The starting design is an antibody Fv set against a helix-turn-helix protein from Actinomycetes, and its light chain makes most of the contacts. The complexes described here are modeled, and every binding outcome is a prediction drawn from them, not a measurement.

Target: MTWKKLDQIRRENPVTDEEEYGQAYAEASLAFELARLVYGLRTQAGLTQTELARRMGTTQSSVARWESGGSLPTIDLLDRLGRAVDVRLELVASHHDPTSSKDSPSCAVAFGAR

Starting Fv: VH: EVQLVESGGGLVQPGGSLRLSCAASEFTFDKYGMSWVRQAPGKGLEWVSVIDTEGVPEYADSVKGRFTISRDNSKNTLYLQMNSLRAEDTGVYYCARDDNGALDYWGQGTLVTVSS VL: DIQMTQSPSSLSASVGDRVTITCQASQDIYNELNWYQQKPGKAPKLLIFDTSNLHTGVPSRFSASGSGTDFTFTISSLQPEDIATYYCHQMFGYPQTFGQGTRLEIK

Predicted structure:
């Protein structure tokens, strides 16, 4: 099941098979997390999808697809997003230590606005 | 089933104007972008214009300033106003539903002929 | 502007053959590519969207893959009704653009 297929089910057929919907939702969890990020960064910047697309050198349809969870943006596109809305982004890898109340970062990579 | 029916094509002299219409039915019109794509006789497809759900248009360079895309959501109708027509605008004009960039349903097209 | 180059421009194949058409973008378009079929005298029909997803009702003999700048469209076992011209279409940047088309004929 693809992101586009789940989006189509939601938009065109709101009454859907629960089992099929649940499977598509599980497969799309990362896409929904990133969709919320894209939506949040755009709206906090006060931009329409068209205005963001212009800044990113893409189409309104591409932005709409990322915000709906229909497509998973690449790290390069997230980098462009950060620049377009003047936001610094970081990927943080942390070592999990079950004996500590805090994780310690092992490395971080900054991108977007710097 | 999604239906798109173009109208308004015809024969026109260079420098003339035409207004194309595309009547849409069997889907929620205001939830989709809409596009115009044209095809000259014996040639490939050429993207002409799109209008998003908020009414913001984009155009191919070859038609910018001469063509105006618009939509009337209360009438489920897409329009293309074509001014200052040229011989190279001759072709079949298709309207298409824009499902997040994919043109998933097309009309059968309307022929525009620009000739002396 | 993003240029889309299809190869080949035309090809002939026999029923049952595997057919492959390629499309190359002049810049990275990520996965923002669709494939359309146009039979003579008819409107185009969406086959594949977002690089590899079959549109509703499209037979499973059609498939596609790729990313970035290089994309491939395949018919696993050519049928007589597949005589058409095939187009790729990028939707990443404005102006949106189509490849020049690939005309497919049966031997």

Numbering is sequential along each chain. H: and L: mark the heavy and light chains, and unprefixed residues are the target's. CDR-L3 lies along the T58–T59 loop, with backbone hydrogen bonds from L:M91 and L:F92. The helical residue R65 forms salt bridges with L:E32 and L:D50 and a hydrogen bond with the H:N100 backbone. On the flanks, L:Y30 meets D76 and L77, while H:D52 and H:V56 meet T50. Each design is built on, and compared with, the best so far, called the parent sequence.

The first design combines H:D98Y, H:N100W, L:N53Y and L:Q96S. H:N100 bonds to R65, H:D98 grazes S61, L:Q96 grazes T59, and L:N53 has no lasting contact. The computed call is that binding is sharply down. No reliable pose emerges, perhaps because two new aromatics crowd CDR-H3.

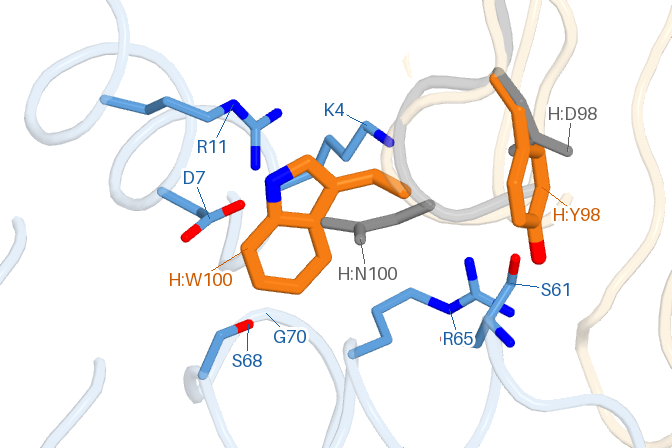
H:N100W and H:D98Y near S61 and R65, with old side chains gray, new ones orange and target residues blue. Only one of the repeated predictions is pictured each time, with dashes for its possible hydrogen bonds; the description keeps to bonds found in a majority of the models.

Next come H:D98G and L:G93Q, at residues that only brush S61 and T59, respectively. In silico, affinity improves over the parent sequence, and both edits are kept. H:G98 makes no stable contact and L:Q93 just reaches G57 and T59. The gains lie in CDR-H2, where H:T53 hydrogen-bonds to Q60 and H:E54 to T48 and the Q49 backbone, while L:M91 loses touch with R65. The Fv may be settling slightly differently.

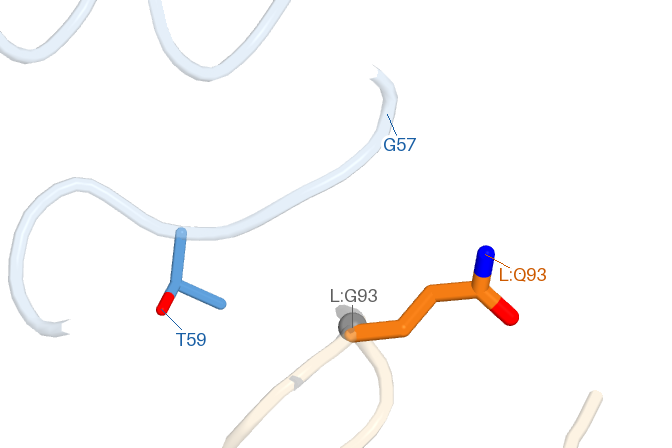
L:G93Q beside G57 and T59.

Another design makes H:T53H, H:N100E, L:Y30N and L:Q93Y. H:T53 bonds to Q60, H:N100 to R65, and L:Q93 skims G57 and T59. L:Y30 rests on T74 and L77 and hydrogen-bonds to D76 and R80. Following these edits, the target is predicted to be bound far worse, with no dependable pose. Several anchors change at once, so the blame cannot be divided.

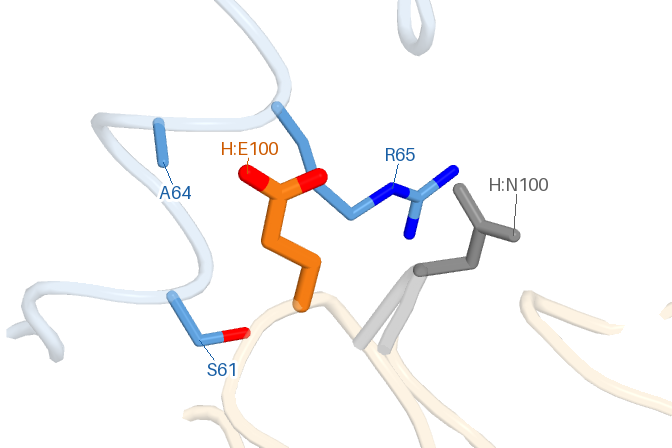
H:N100E near S61, A64 and R65.

L:Y30F, L:N31P, L:M91E and L:Y94R alter the tyrosine at D76 and R80, its noncontacting neighbor, and two CDR-L3 residues that meet T59. Should they be made, predicted recognition deteriorates severely, and the Fv cannot be placed with confidence. Phenylalanine lacks the hydrogen-bonding hydroxyl, and two new charges beside T59 may be costly to desolvate.

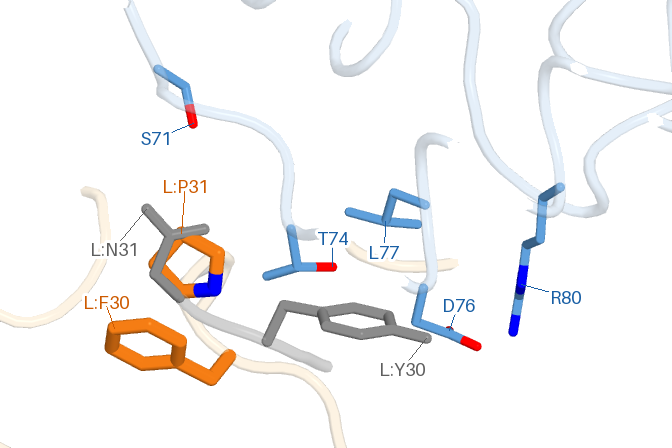
L:Y30F and L:N31P near T74, D76, L77 and R80.

H:D52Y, H:N100Q, L:N31Q and L:D50Q come together. H:D52 bonds to T50 and touches Q60, H:N100 and L:D50 both hold R65, and L:N31 is free. The model returns greatly impaired binding and no trustworthy pose. Neutralizing L:D50 forfeits a salt bridge, and tyrosine may be too large beside Q60.

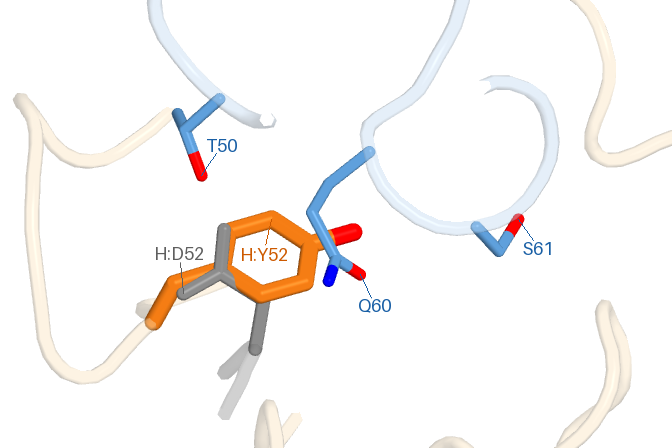
H:D52Y near T50, Q60 and S61.

H:T53S trims the residue bonded to Q60, and H:G101K adds a side chain where glycine skirts S61 and R65. The prediction here is that binding is far down, with the pose unresolved. Serine keeps a hydroxyl, so I suspect the lysine, which brings bulk and positive charge toward R65.

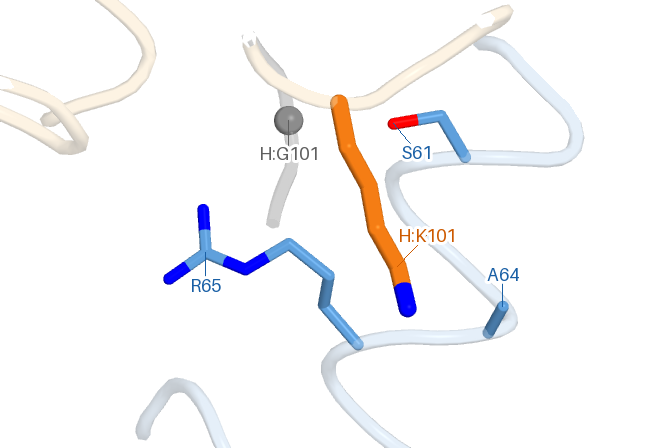
H:G101K near S61, A64 and R65.

L:Y30M, L:E32N, L:D50W and L:Y94L replace the tyrosine at D76 and R80, a glutamate now bonded to S62, the aspartate paired with R65 and the tyrosine on T59. In silico, affinity declines steeply, and no convincing complex forms. Removing both acids near R65 along with both rings probably leaves too little to hold on with.

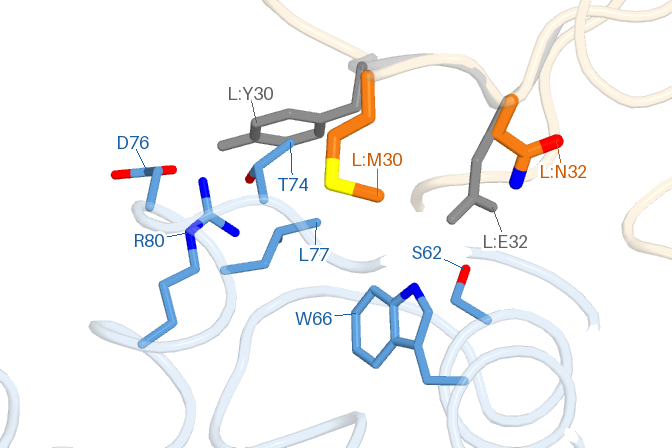
L:Y30M and L:E32N near S62, D76, L77 and R80.

L:F92N and L:Y94L are confined to CDR-L3. L:F92 lies against T58 and L77 while its backbone bonds to T58 and T59, and L:Y94 covers T59. With these edits the target is expected to be bound much worse, and the pose is uncertain. Asparagine could make the same backbone bonds, which suggests that one or both rings help seat the loop.

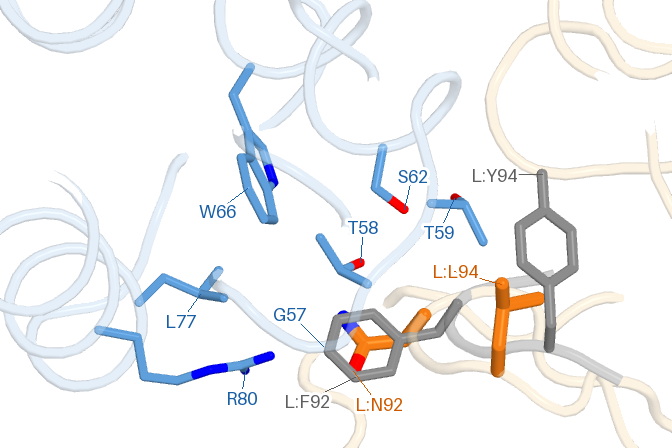
L:F92N and L:Y94L near T58, T59 and L77.

L:Y30E and L:Y94N exchange the tyrosines lying on L77 and T59 for smaller polar residues. Should both be made, modeled recognition deteriorates badly, leaving no credible pose. Glutamate might pair with R80, but it would also face D76, and neither replacement offers a ring's flat surface.

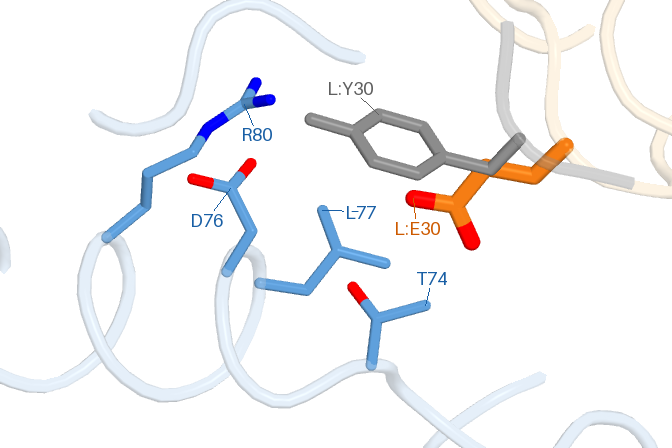
L:Y30E near T74, D76, L77 and R80.

The next design carries H:D52T, L:N31D and L:M91P. H:D52 contacts T50 and Q60, L:N31 has no partner, and the L:M91 backbone bonds to T59. The model reports improved binding, and this becomes the parent sequence. L:D31 forms a salt bridge with R65, against which H:N100 and L:E32 now also rest. L:P91 keeps the T59 bond and may stiffen the loop. H:T52 retains only Q60, H:T53 loses its bond there, and H:E54 trades T48 for the T50 backbone. The new salt bridge is an attractive explanation, though it is not tested alone.

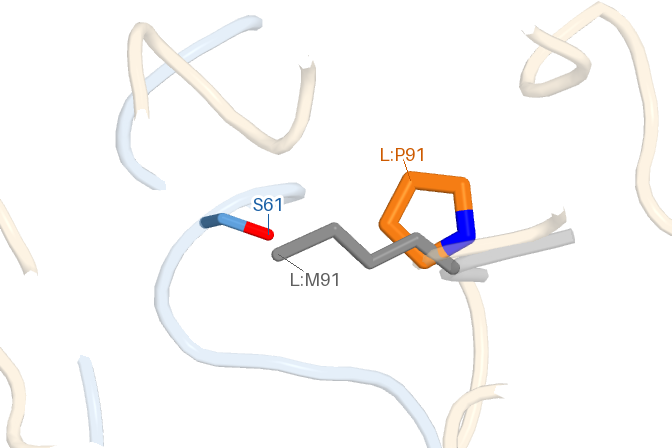
L:M91P near S61.

H:D99R reverses a charge that is paired with K4, and L:Y30N shortens the residue touching D76, L77 and R80. The computed call is that binding is steeply down. H:R99 finds no partner, as one might expect near a lysine. L:N30 still touches L77 and bonds to R65 through its backbone, but the D76 and R80 bonds are gone, as is the L:D31 salt bridge. Either edit could be responsible.

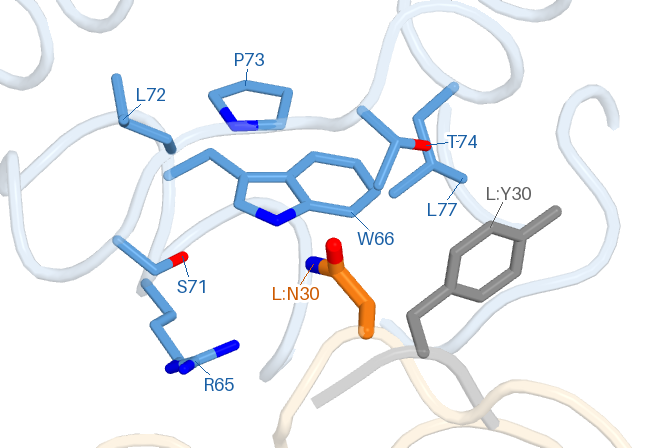
L:Y30N near R65, T74 and L77.

L:I29V trims a noncontacting residue, while L:D31N and L:P91M restore the starting residues at positions bonded to R65 and T59. In silico, affinity falls far below that of the parent sequence. L:M91 keeps the backbone bond and L:V29 stays clear of the target, but L:N31 lets go of R65, and H:N100 and L:E32 no longer press against it. This supports a role for the acid at L:31, without isolating it.

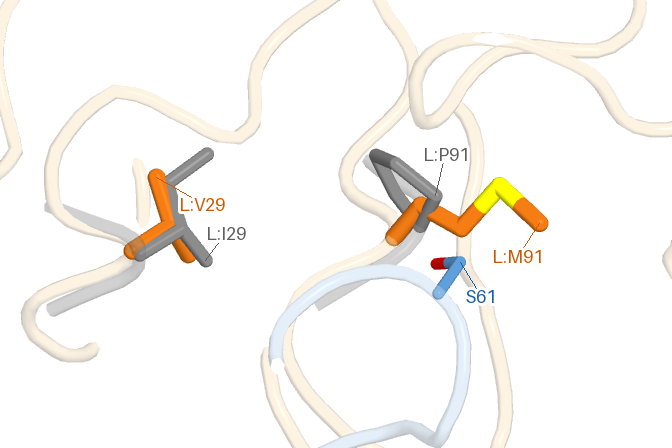
L:P91M and L:I29V, with S61 shown.

H:G98D, H:N100L, L:E32T and L:Q96V follow. H:N100 touches R65 and bonds to S68, L:E32 engages S62 and forms a salt bridge with R65, and the other two have no stable contacts. After these edits the target is predicted to be bound better, and all four carry forward. H:L100 nestles against K5, A64 and R65, and L:T32 hydrogen-bonds to R65. The restored H:D98 grazes S61, while L:V96 stays out of contact. Elsewhere H:T53 regains Q60, L:F92 reaches W66, and L:Y94 bonds to the Q60 backbone. Leucine plausibly suits alanine and the aliphatic stems of lysine and arginine, and two remaining acids may be enough for R65.

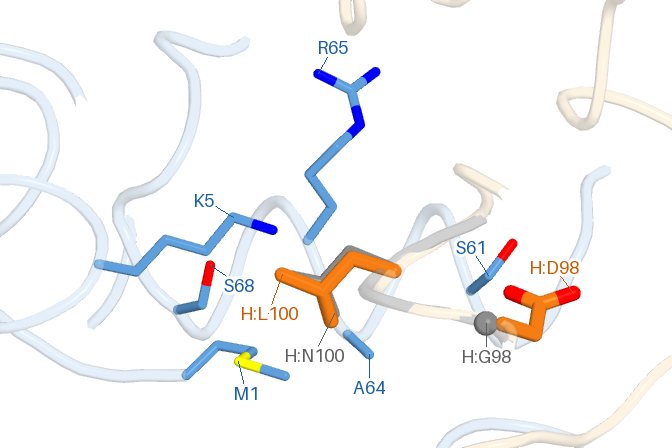
H:N100L and H:G98D near K5, S61, A64 and R65.

H:L100F, L:D31P and L:Y94P change that leucine, an aspartate paired with R65, and the tyrosine at T59 and Q60. Should they be made, recognition is expected to deteriorate drastically, and no pose is well supported. The prolines remove a charge and a ring and may distort their loops, so phenylalanine cannot be judged separately.

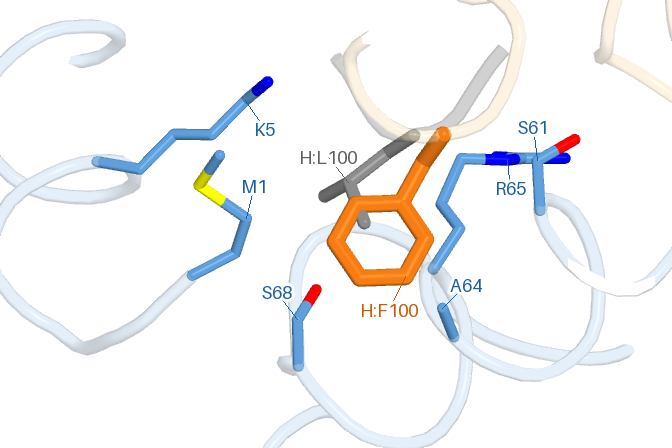
H:L100F near K5, A64 and R65.

Another design combines H:E54R, L:F49Y, L:L54Y and L:F92W. H:E54 bonds to Q49 and T50, framework L:F49 touches I9, L:L54 brushes E12 and N13, and L:F92 sits among T58, W66 and L77. The model gives heavily impaired binding, in a different pose. L:W92 now lies among M1, W3, F32, A35, R36 and Y39, H:R54 meets A26 and L30, L:Y49 meets R11, and L:Y54 has no partner. These contacts probably reflect displacement from the original site more than a useful new one.

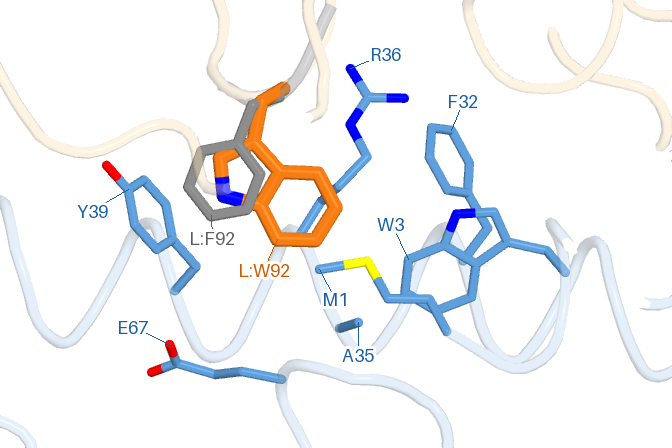
L:F92W near W3, F32, R36 and Y39, with the old binder laid onto this design's pose.

H:Y32N and H:E58K, at noncontacting positions, are tried with L:F92W at the T58, W66 and L77 site. The predicted call is that binding is far down. The pose shifts, none of the new residues holds a contact, and L:Y30 no longer lies against D76. Both designs with L:W92 move, suggesting that tryptophan is too big for the space phenylalanine fills.

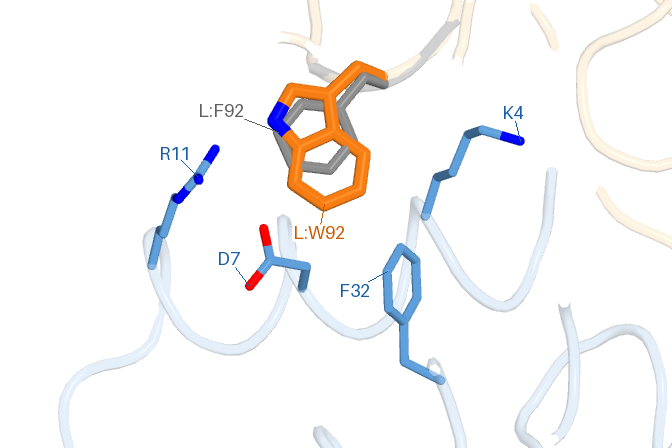
L:F92W near K4, D7, R11 and F32, with the old binder laid onto this design's pose.

H:L100N, L:T32E and L:P91M restore starting residues at positions touching K5, A64, R65 and T59, and H:A102R replaces an alanine with no contact. In silico, affinity declines, though less drastically. H:N100 only skims the target, while L:E32 regains S62 and its salt bridge, and L:M91 touches R65. H:R102 sits against R65, like charge beside like, and the H:T53–Q60 and L:Y30–R80 bonds disappear. Repulsion and the missing leucine are both plausible causes.

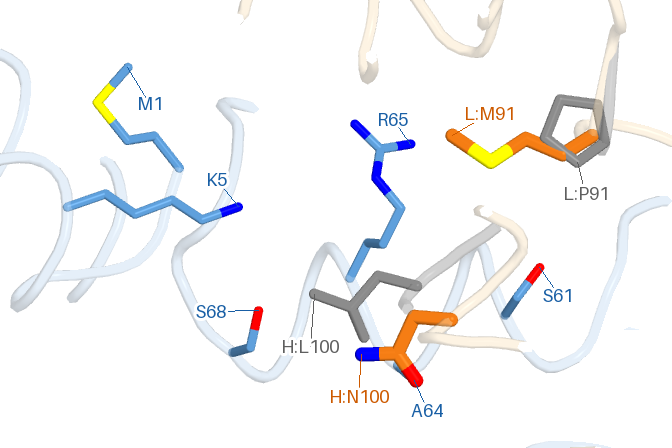
H:L100N and L:P91M near K5, S61, A64 and R65.

L:T32E and L:Y94S replace the threonine bonded to R65 and the tyrosine at T59 and Q60. Following these edits, the target is predicted to be bound far worse. L:E32 engages S62 and R65, and new bonds join L:D31 to S71 and L:Q93 to the G57 backbone. But L:S94 hardly reaches T59, and the H:T53–Q60 and L:F92–W66 contacts go. Since earlier parent sequences accommodate L:E32, losing the tyrosine is the likelier cause.

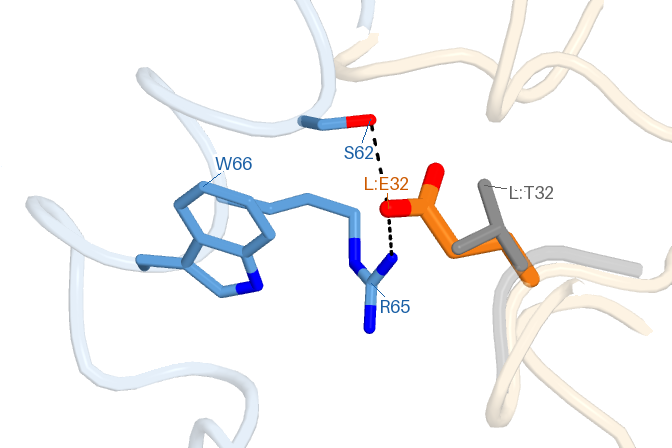
L:T32E near S62, R65 and W66.

The best design overall carries H:D52T, H:N100L, L:N31D, L:E32T, L:M91P, L:G93Q and L:Q96V. Its interface is modeled with confidence, and it is predicted to bind far better than the start.

Final Fv: VH: EVQLVESGGGLVQPGGSLRLSCAASEFTFDKYGMSWVRQAPGKGLEWVSVITTEGVPEYADSVKGRFTISRDNSKNTLYLQMNSLRAEDTGVYYCARDDLGALDYWGQGTLVTVSS VL: DIQMTQSPSSLSASVGDRVTITCQASQDIYDTLNWYQQKPGKAPKLLIFDTSNLHTGVPSRFSASGSGTDFTFTISSLQPEDIATYYCHQPFQYPVTFGQGTRLEIK

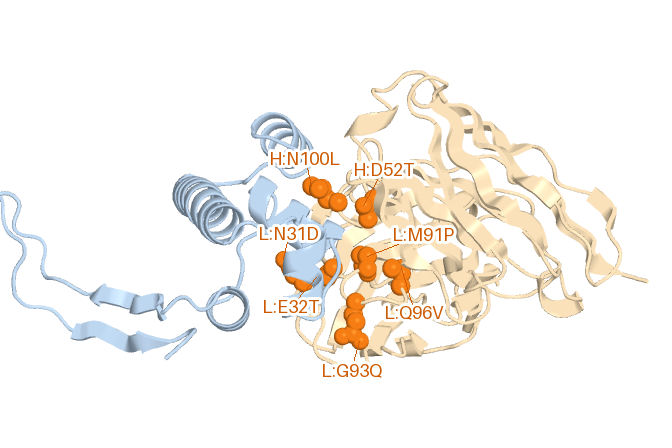
The final complex, with the target pale blue, the binder pale orange and side chains that differ from the start as orange spheres.

What the predictions favor is a binder organized around R65, with acids at L:31 and L:50, a small hydrogen-bonding residue at L:32, and leucine at H:100 reaching across to K5 and A64. They favor backbone bonds from L:P91 and L:F92 to the T58–T59 loop, and three particular rings: tyrosine at L:30 for D76, L77 and R80, phenylalanine at L:92 for T58, W66 and L77, and tyrosine at L:94 for T59 and Q60. Every design that changes one of those rings fares much worse, though always alongside other edits. At the edges, H:T52, H:T53, H:E54 and H:V56 supply compact or polar partners for Q49, T50 and Q60, while L:F49 covers I9 and L:T56 bonds to Q8 and E12. The predictions argue against positive charge in CDR-H3 near K4 or R65, tryptophan at L:92, and giving up aromatic contacts for small polar side chains.